Interviewer: The target is the ATP-dependent Clp protease adapter protein ClpS from Vibrio atlanticus.

Its sequence is: MSRNFEWASPGSDLLEKERTKVKPPAMYNVVLHNDDYTPMDFVIEILERFFSLDIEKATEVMLKVHYEGKAICGTYSAEIAETKVAQVTMYSKENEHPLLCTMEQV

The starting nanobody is: QVQLQESGGGLVQPGGSLRLSCAASGFTVSSYLMSWVRQAPGEGREWVSSIDPRDGTTYYADSVKGRFTIARDNVKNTLYLLMDSLKSDDTAVYYCARFDLSTSRASWGQGTQVTVSS

Here is the predicted structure of the unmutated complex.
């Protein structure tokens, strides 16, 4: 820091320190993971209920979860992604399924 | 005994076409969700296409939409993948799979190699 500036540094140096460039909000993928126990009809239900996918898209995502091991269900801000993960996790536990739902930054 | 045997793979130039077949025994193809899945060298599995057992609705990965067609012949108990406009990125081993929605179990064939190269 310097002192010199000030303004300067407000523009420059300071400058740099106090001058943080605005960044776009971080976005997160919500991801479902395959397991050997969760019925695929339940995966489709999760996708329709919590991610607002129609039956055709939910089926495509379920097939990717099964055959590829995981799939992105949607992309959201951190707060919304956290809510989706929590909702899916709680609903899966209530139905006694080990379905793993996570989030990862884009 | 559930068995799936793929055939029809081979070497083809970009822009070419192939028809893959999957002869099934021990079950009726129209009673299960049937799928094609591929795996390129050094990569994970990629779901390609499926056909719904009840209404025959077809599903395709975005990477193949408009170029590939899944079909079944219930008399021959055989699943097909018609591949047109092939690209080098389509090079992979292609597997036929039977998926049981109620048990979440899949049965797999041994695969057929498709190589797209100039």
């Amino acid at each position: 820091m310097s002192r010199n500036f000030e303004w300067a540094s407000p523009g420059s140096d300071l400058l740099e320190k106090e001058r943080t460039k605005v960044k776009p909000p971080a976005m997160y993928n919500v991801v479902l993971h395959n397991d050997d126990y969760t019925p695929m009809d339940f995966v489709i239900e999760i996708l329709e209920r919590f991610f607002s996918l129609d039956i055709e898209k939910a089926t495509e995502v379920m097939l990717k979860v099964h055959y590829e091991g995981k799939a992105i269900c949607g992309t959201y801000s951190a707060e919304i992604a956290e809510t989706k993960v929590a909702q899916v996790t709680m609903y899966s536990k209530e139905n006694e399924h080990p379905l793993l739902c996570t989030m990862e930054q884009v | 005994q559930v068995q799936l045997q793929e055939s029809g793979g081979g070497l083809v130039q970009p822009g070419g076409s192939l028809r893959l077949s999957c002869a099934a025994s021990g079950f009726t193809v129209s009673s299960y969700l049937m799928s094609w899945v591929r795996q390129a060298p050094g990569e994970g599995r990629e779901w390609v296409s499926s056909i719904d057992p009840r209404d025959g609705t077809t599903y395709y990965a975005d990477s193949v939409k408009g170029r590939f067609t899944i079909a079944r012949d219930n008399v021959k108990n055989t699943l097909y993948l018609l591949m047109d406009s092939l690209k080098s990125d389509d090079t992979a081993v292609y597997y036929c799979a039977r998926f049981d929605l109620s048990t979440s179990r899949a049965s797999w064939g041994q695969g057929t190699q498709v190589t797209v190269s100039s």

All structures and binding effects here are computed predictions, not experimental results.

What does the nanobody swap S35->R, in CDR1, do?

Designer: The mutant is far less likely to bind, by the model. S35 hydrogen-bonds to the target's Y67 and rests against it, while arginine yields no reliable pose. The long, charged side chain probably has no room there.

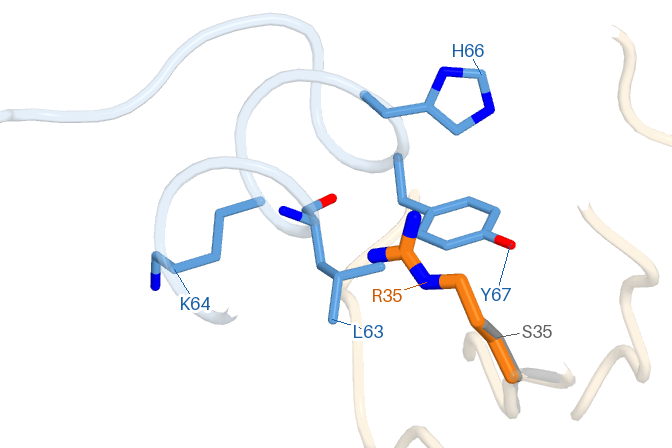
S35->R overlaid on the parent's pose, with the old side chain gray, the new one orange and target residues L63, K64, H66 and Y67 blue. Each close-up shows one of several predicted models, with close polar atoms joined by dashes; only those that persist from model to model count as bonds in the text.

Interviewer: What about S50->F in CDR2 with S104->W in CDR3?

Designer: The calculation strongly disfavors the pair. In the parent, S50 contacts target L63, and S104 grazes target T38, P39, M40 and H66. The mutant cannot be placed with confidence, which suggests crowding by one or both rings.

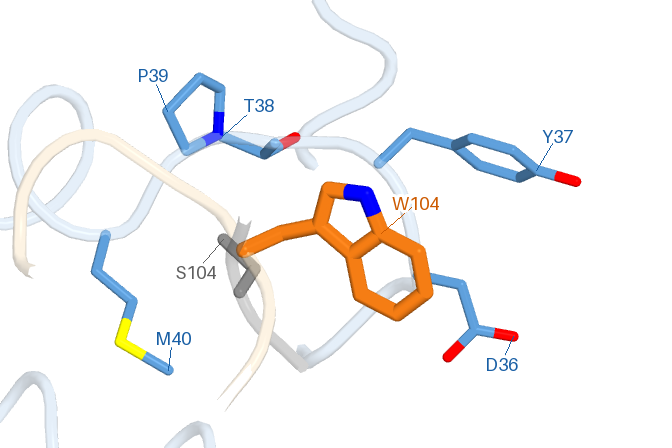
S104->W beside target residues D36 to M40.

Interviewer: And L101->Y with S104->G, both in CDR3?

Designer: Predicted binding is essentially unchanged, so the parent stays. Tyrosine lies against target M40 as leucine does, and glycine gives up only faint contacts, still brushing target H66.

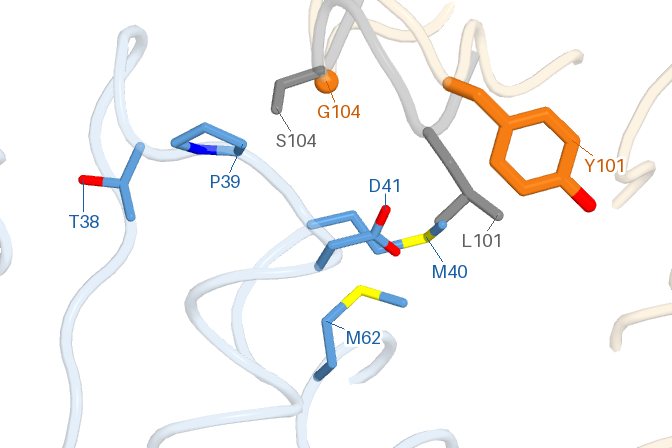
L101->Y and S104->G near target T38, P39, M40, D41 and M62.

Interviewer: How does the framework swap A97->W fare with S104->Y?

Designer: It is predicted to be highly deleterious. Little A97 sits against target Y67, and the mutant has no dependable pose. Tryptophan may overfill that space, though the tyrosine could contribute.

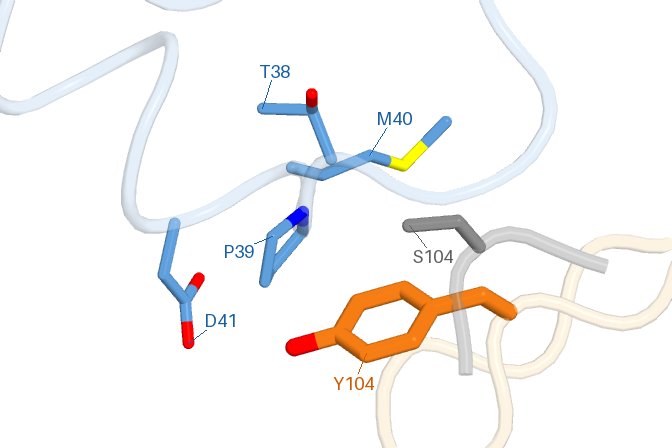
S104->Y beside target residues T38 to D41.

Interviewer: What happens with S50->I and Y59->R in CDR2?

Designer: Predicted binding is sharply reduced. The parent's Y59 lies along target E56, T59 and E60, on the helix that S50 also touches. Arginine might seem to suit those glutamates, but no convincing complex emerges for the pair.

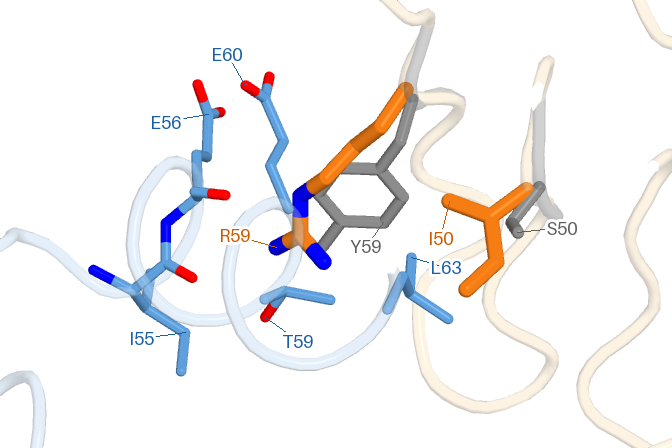
S50->I and Y59->R overlaid on the parent's pose, near target E56, T59, E60 and L63.

Interviewer: And S50->E with S104->V?

Designer: This mutant is heavily disfavored by the calculation, and its pose is uncertain. Putting a charge against the target's hydrophobic L63 is a plausible cost, but the valine's effect is not separated out.

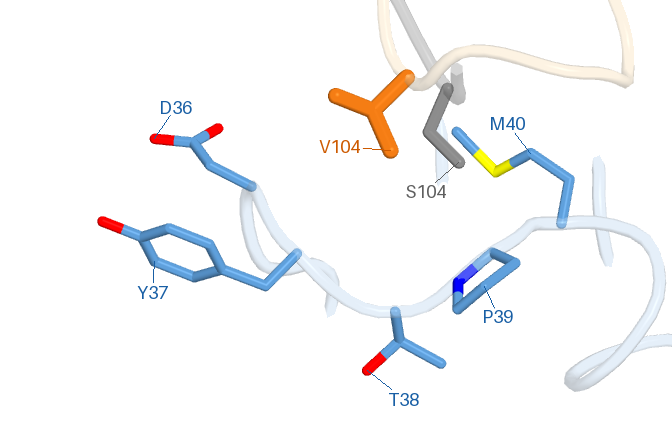
S104->V beside target residues D36 to M40.

Interviewer: What about L33->K in CDR1 with S104->W?

Designer: By the model, binding becomes much less likely. W104 settles against target D36, P39 and M40, but K33 only skims target M40 and L63, whereas leucine packs against L63. The binder's Y59 also loses target E60. The new contacts apparently cannot make up for the losses.

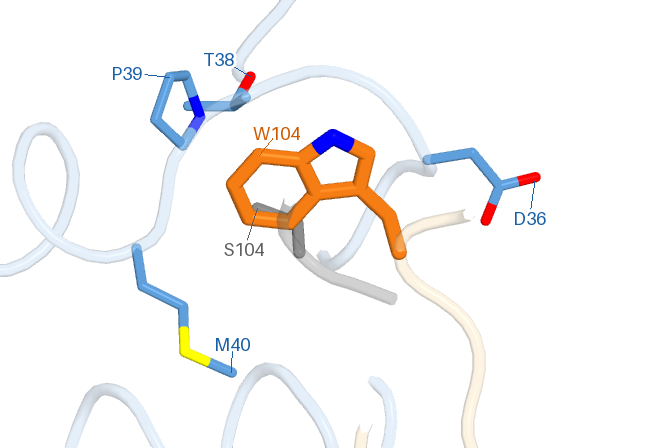
S104->W near target D36, T38, P39 and M40.

Interviewer: Suppose S50->Y comes with F99->I in CDR3?

Designer: Predicted binding is reduced. Y50 hydrogen-bonds to the backbone of target E56 and contacts T59, E60 and L63. I99 keeps target M40 but trades H66 for L63 and Y67. Meanwhile, binder S35 stops packing against target Y67, and binder Y59 loses target T59 and E60, so the new residues may displace useful neighbors.

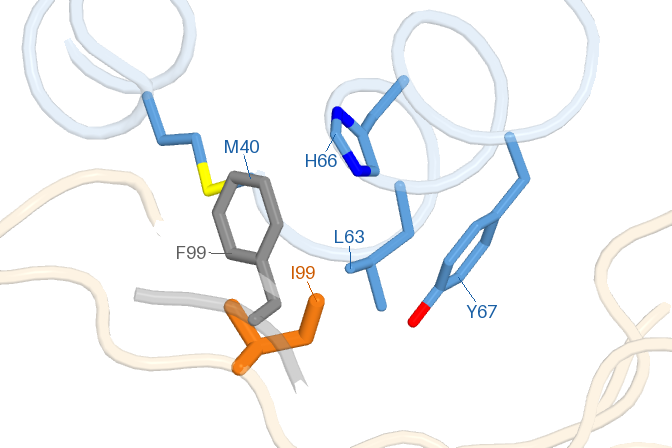
F99->I among target M40, L63, H66 and Y67.

Interviewer: And Y59->F alone?

Designer: The calculation disfavors it. Phenylalanine keeps target E56, T59 and E60 and adds L63, so the contacts do not explain the result. The hydroxyl may suit this polar surface.

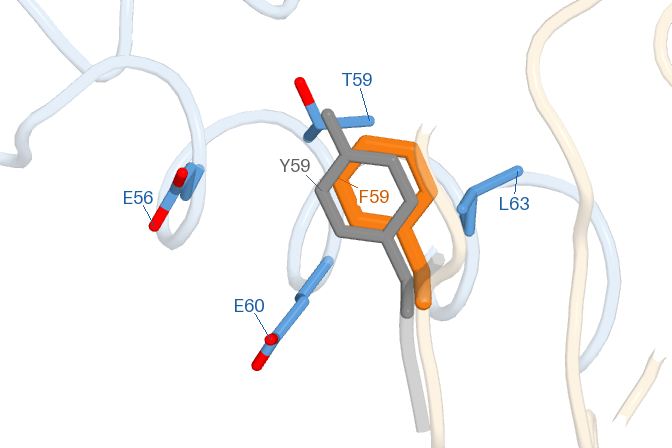
Y59->F against target E56, T59, E60 and L63.

Interviewer: What does S104->M do by itself?

Designer: Predicted binding is improved, and this mutant becomes the parent. Methionine rests on target P39, which serine only grazes, while binder L33 shifts from target L63 to M40. A flexible, nonpolar side chain probably fits this target loop better.

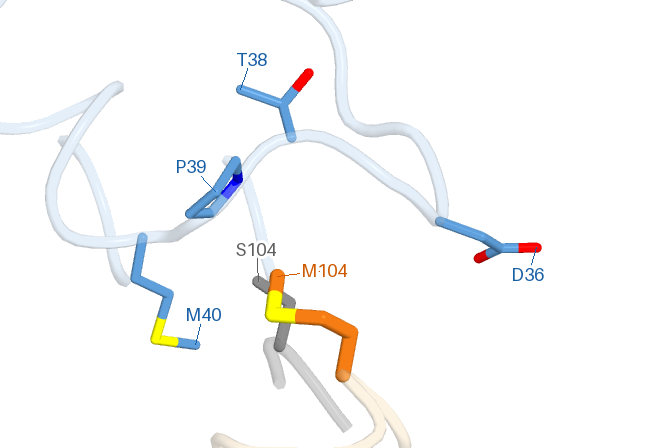
S104->M near target D36, T38, P39 and M40.

Interviewer: On that parent, how does Y59->N fare?

Designer: The swap is predicted to be strongly deleterious. Both residues touch target T59 and L63, and binder K65 even gains a salt bridge to target E56, so the contacts offer no clear cause. Perhaps asparagine cannot cover the helix as a broad ring does.

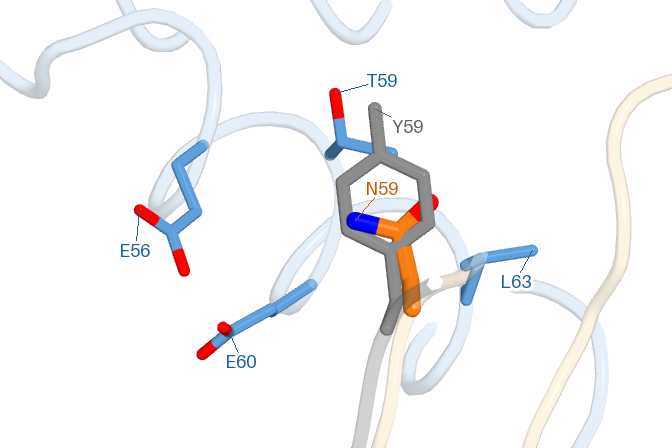
Y59->N against target E56, T59, E60 and L63.

Interviewer: And L33->D with S50->A?

Designer: Predicted binding falls steeply. A50 retains target L63, but D33 loses leucine's contact with target M40 and finds no stable replacement. The hydrogen bond from binder S35 to target Y67 also disappears. Charge beside a hydrophobic patch is the likelier problem, though neither swap is isolated.

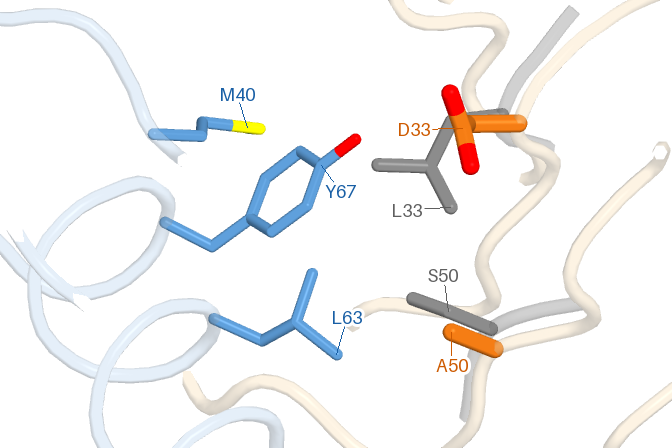
L33->D and S50->A near target M40, L63 and Y67.

Interviewer: What about D52->Q in CDR2 with F99->L?

Designer: The calculation favors the pair, and both carry forward. Q52 brushes target T59, where aspartate has no lasting contact, and L99 keeps target M40 and H66. Binder L33 returns from target M40 to L63, and binder M104 gains M40. The smaller leucine may let its neighbors settle, or removing a charge near an acidic helix may help.

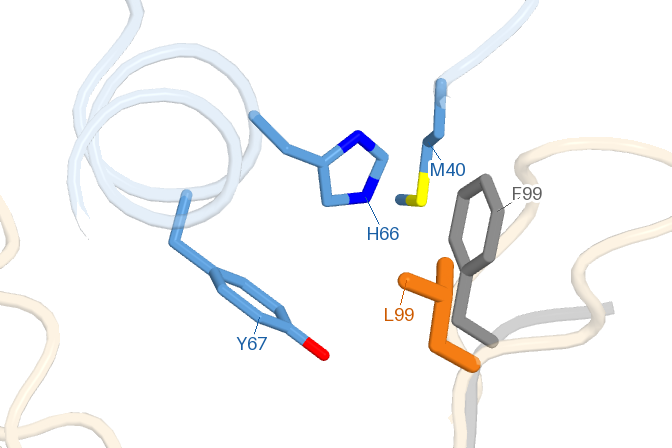
F99->L near target M40, H66 and Y67.

Interviewer: What if L99->F and M104->S are made together?

Designer: The mutant is far less likely to bind, by the model. F99 touches the same target residues as leucine, but S104 loses target M40 and holds nothing steadily. Q52 remains, so it seems insufficient without at least one of the two CDR3 residues.

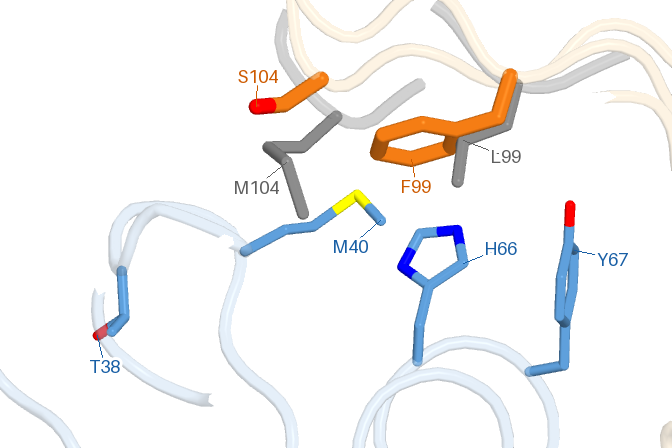
L99->F and M104->S near target T38, M40, H66 and Y67.

Interviewer: And M104->P with A106->S, also in CDR3?

Designer: Together they are predicted to be beneficial, giving a new parent. P104 leaves target M40 for D36, Y37 and T38. S106 packs against target H66 and Y67, which alanine only skims, and hydrogen-bonds to H66. Binder L101 gains a backbone-to-backbone hydrogen bond with target M40, while binder W47 and L99 gain packing with target E68 and M62, respectively.

In exchange, binder S35 loses its hydrogen bond to target Y67, and binder D62 and K65 lose salt bridges to target K57 and E60. Proline may steady the loop while serine anchors it, but neither earns the credit alone.

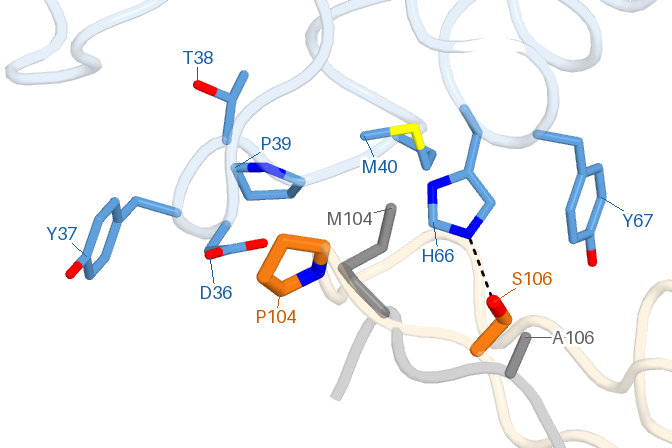
M104->P and A106->S near target residues D36 to M40, H66 and Y67.

Interviewer: How about S35->W with L99->Y?

Designer: Predicted binding is greatly reduced, so the parent stands. S35 fits against target Y67, and L99 against target M40, M62 and H66. With both enlarged there is no trustworthy pose, probably because space is tight.

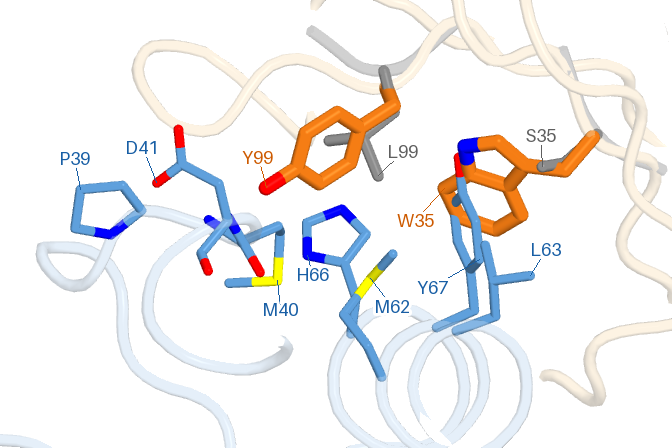
S35->W and L99->Y overlaid on the parent's pose, near target M40, M62, L63, H66 and Y67.

Interviewer: Which design comes out best overall?

Designer: The one carrying D52->Q, F99->L, S104->P and A106->S, which the model rates far more likely to bind than the start.

Its sequence is: QVQLQESGGGLVQPGGSLRLSCAASGFTVSSYLMSWVRQAPGEGREWVSSIQPRDGTTYYADSVKGRFTIARDNVKNTLYLLMDSLKSDDTAVYYCARLDLSTPRSSWGQGTQVTVSS

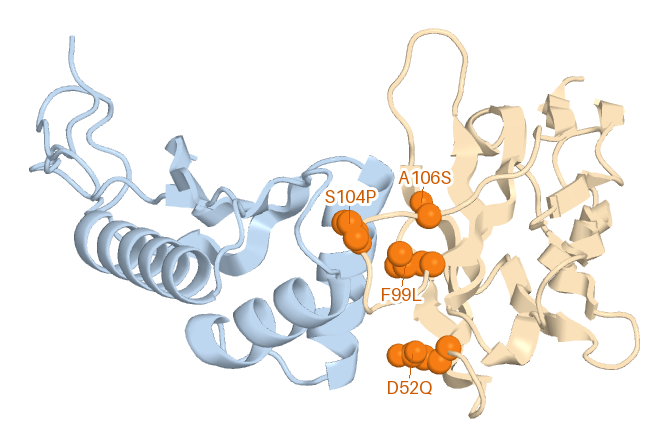
The final complex, with the target pale blue, the binder pale orange and side chains that differ from the start as orange spheres.

Interviewer: So what does this target want from a binder?

Designer: The predictions favor a close fit around target Y67, made by the binder's small S35 and A97 and its hydrophobic V37, W47 and W108. Along the target helix bearing L63, they favor a binder with nonpolar L33, small S50 and tyrosine at 59, where neither phenylalanine nor asparagine does as well.

In CDR3, the favored combination has leucine at 99, introduced alongside neutral Q52 in CDR2, and backbone hydrogen bonds from L101 and T103 to target M40. Position 101 appears to tolerate tyrosine too. Position 104 suits a nonpolar residue against the target's loop: methionine or, better, proline paired with S106 and its hydrogen bond to target H66.

The predictions argue against bulk at binder positions 35, 50 and 97 and charge at 33, 35 and 50, although most of that evidence comes from paired swaps.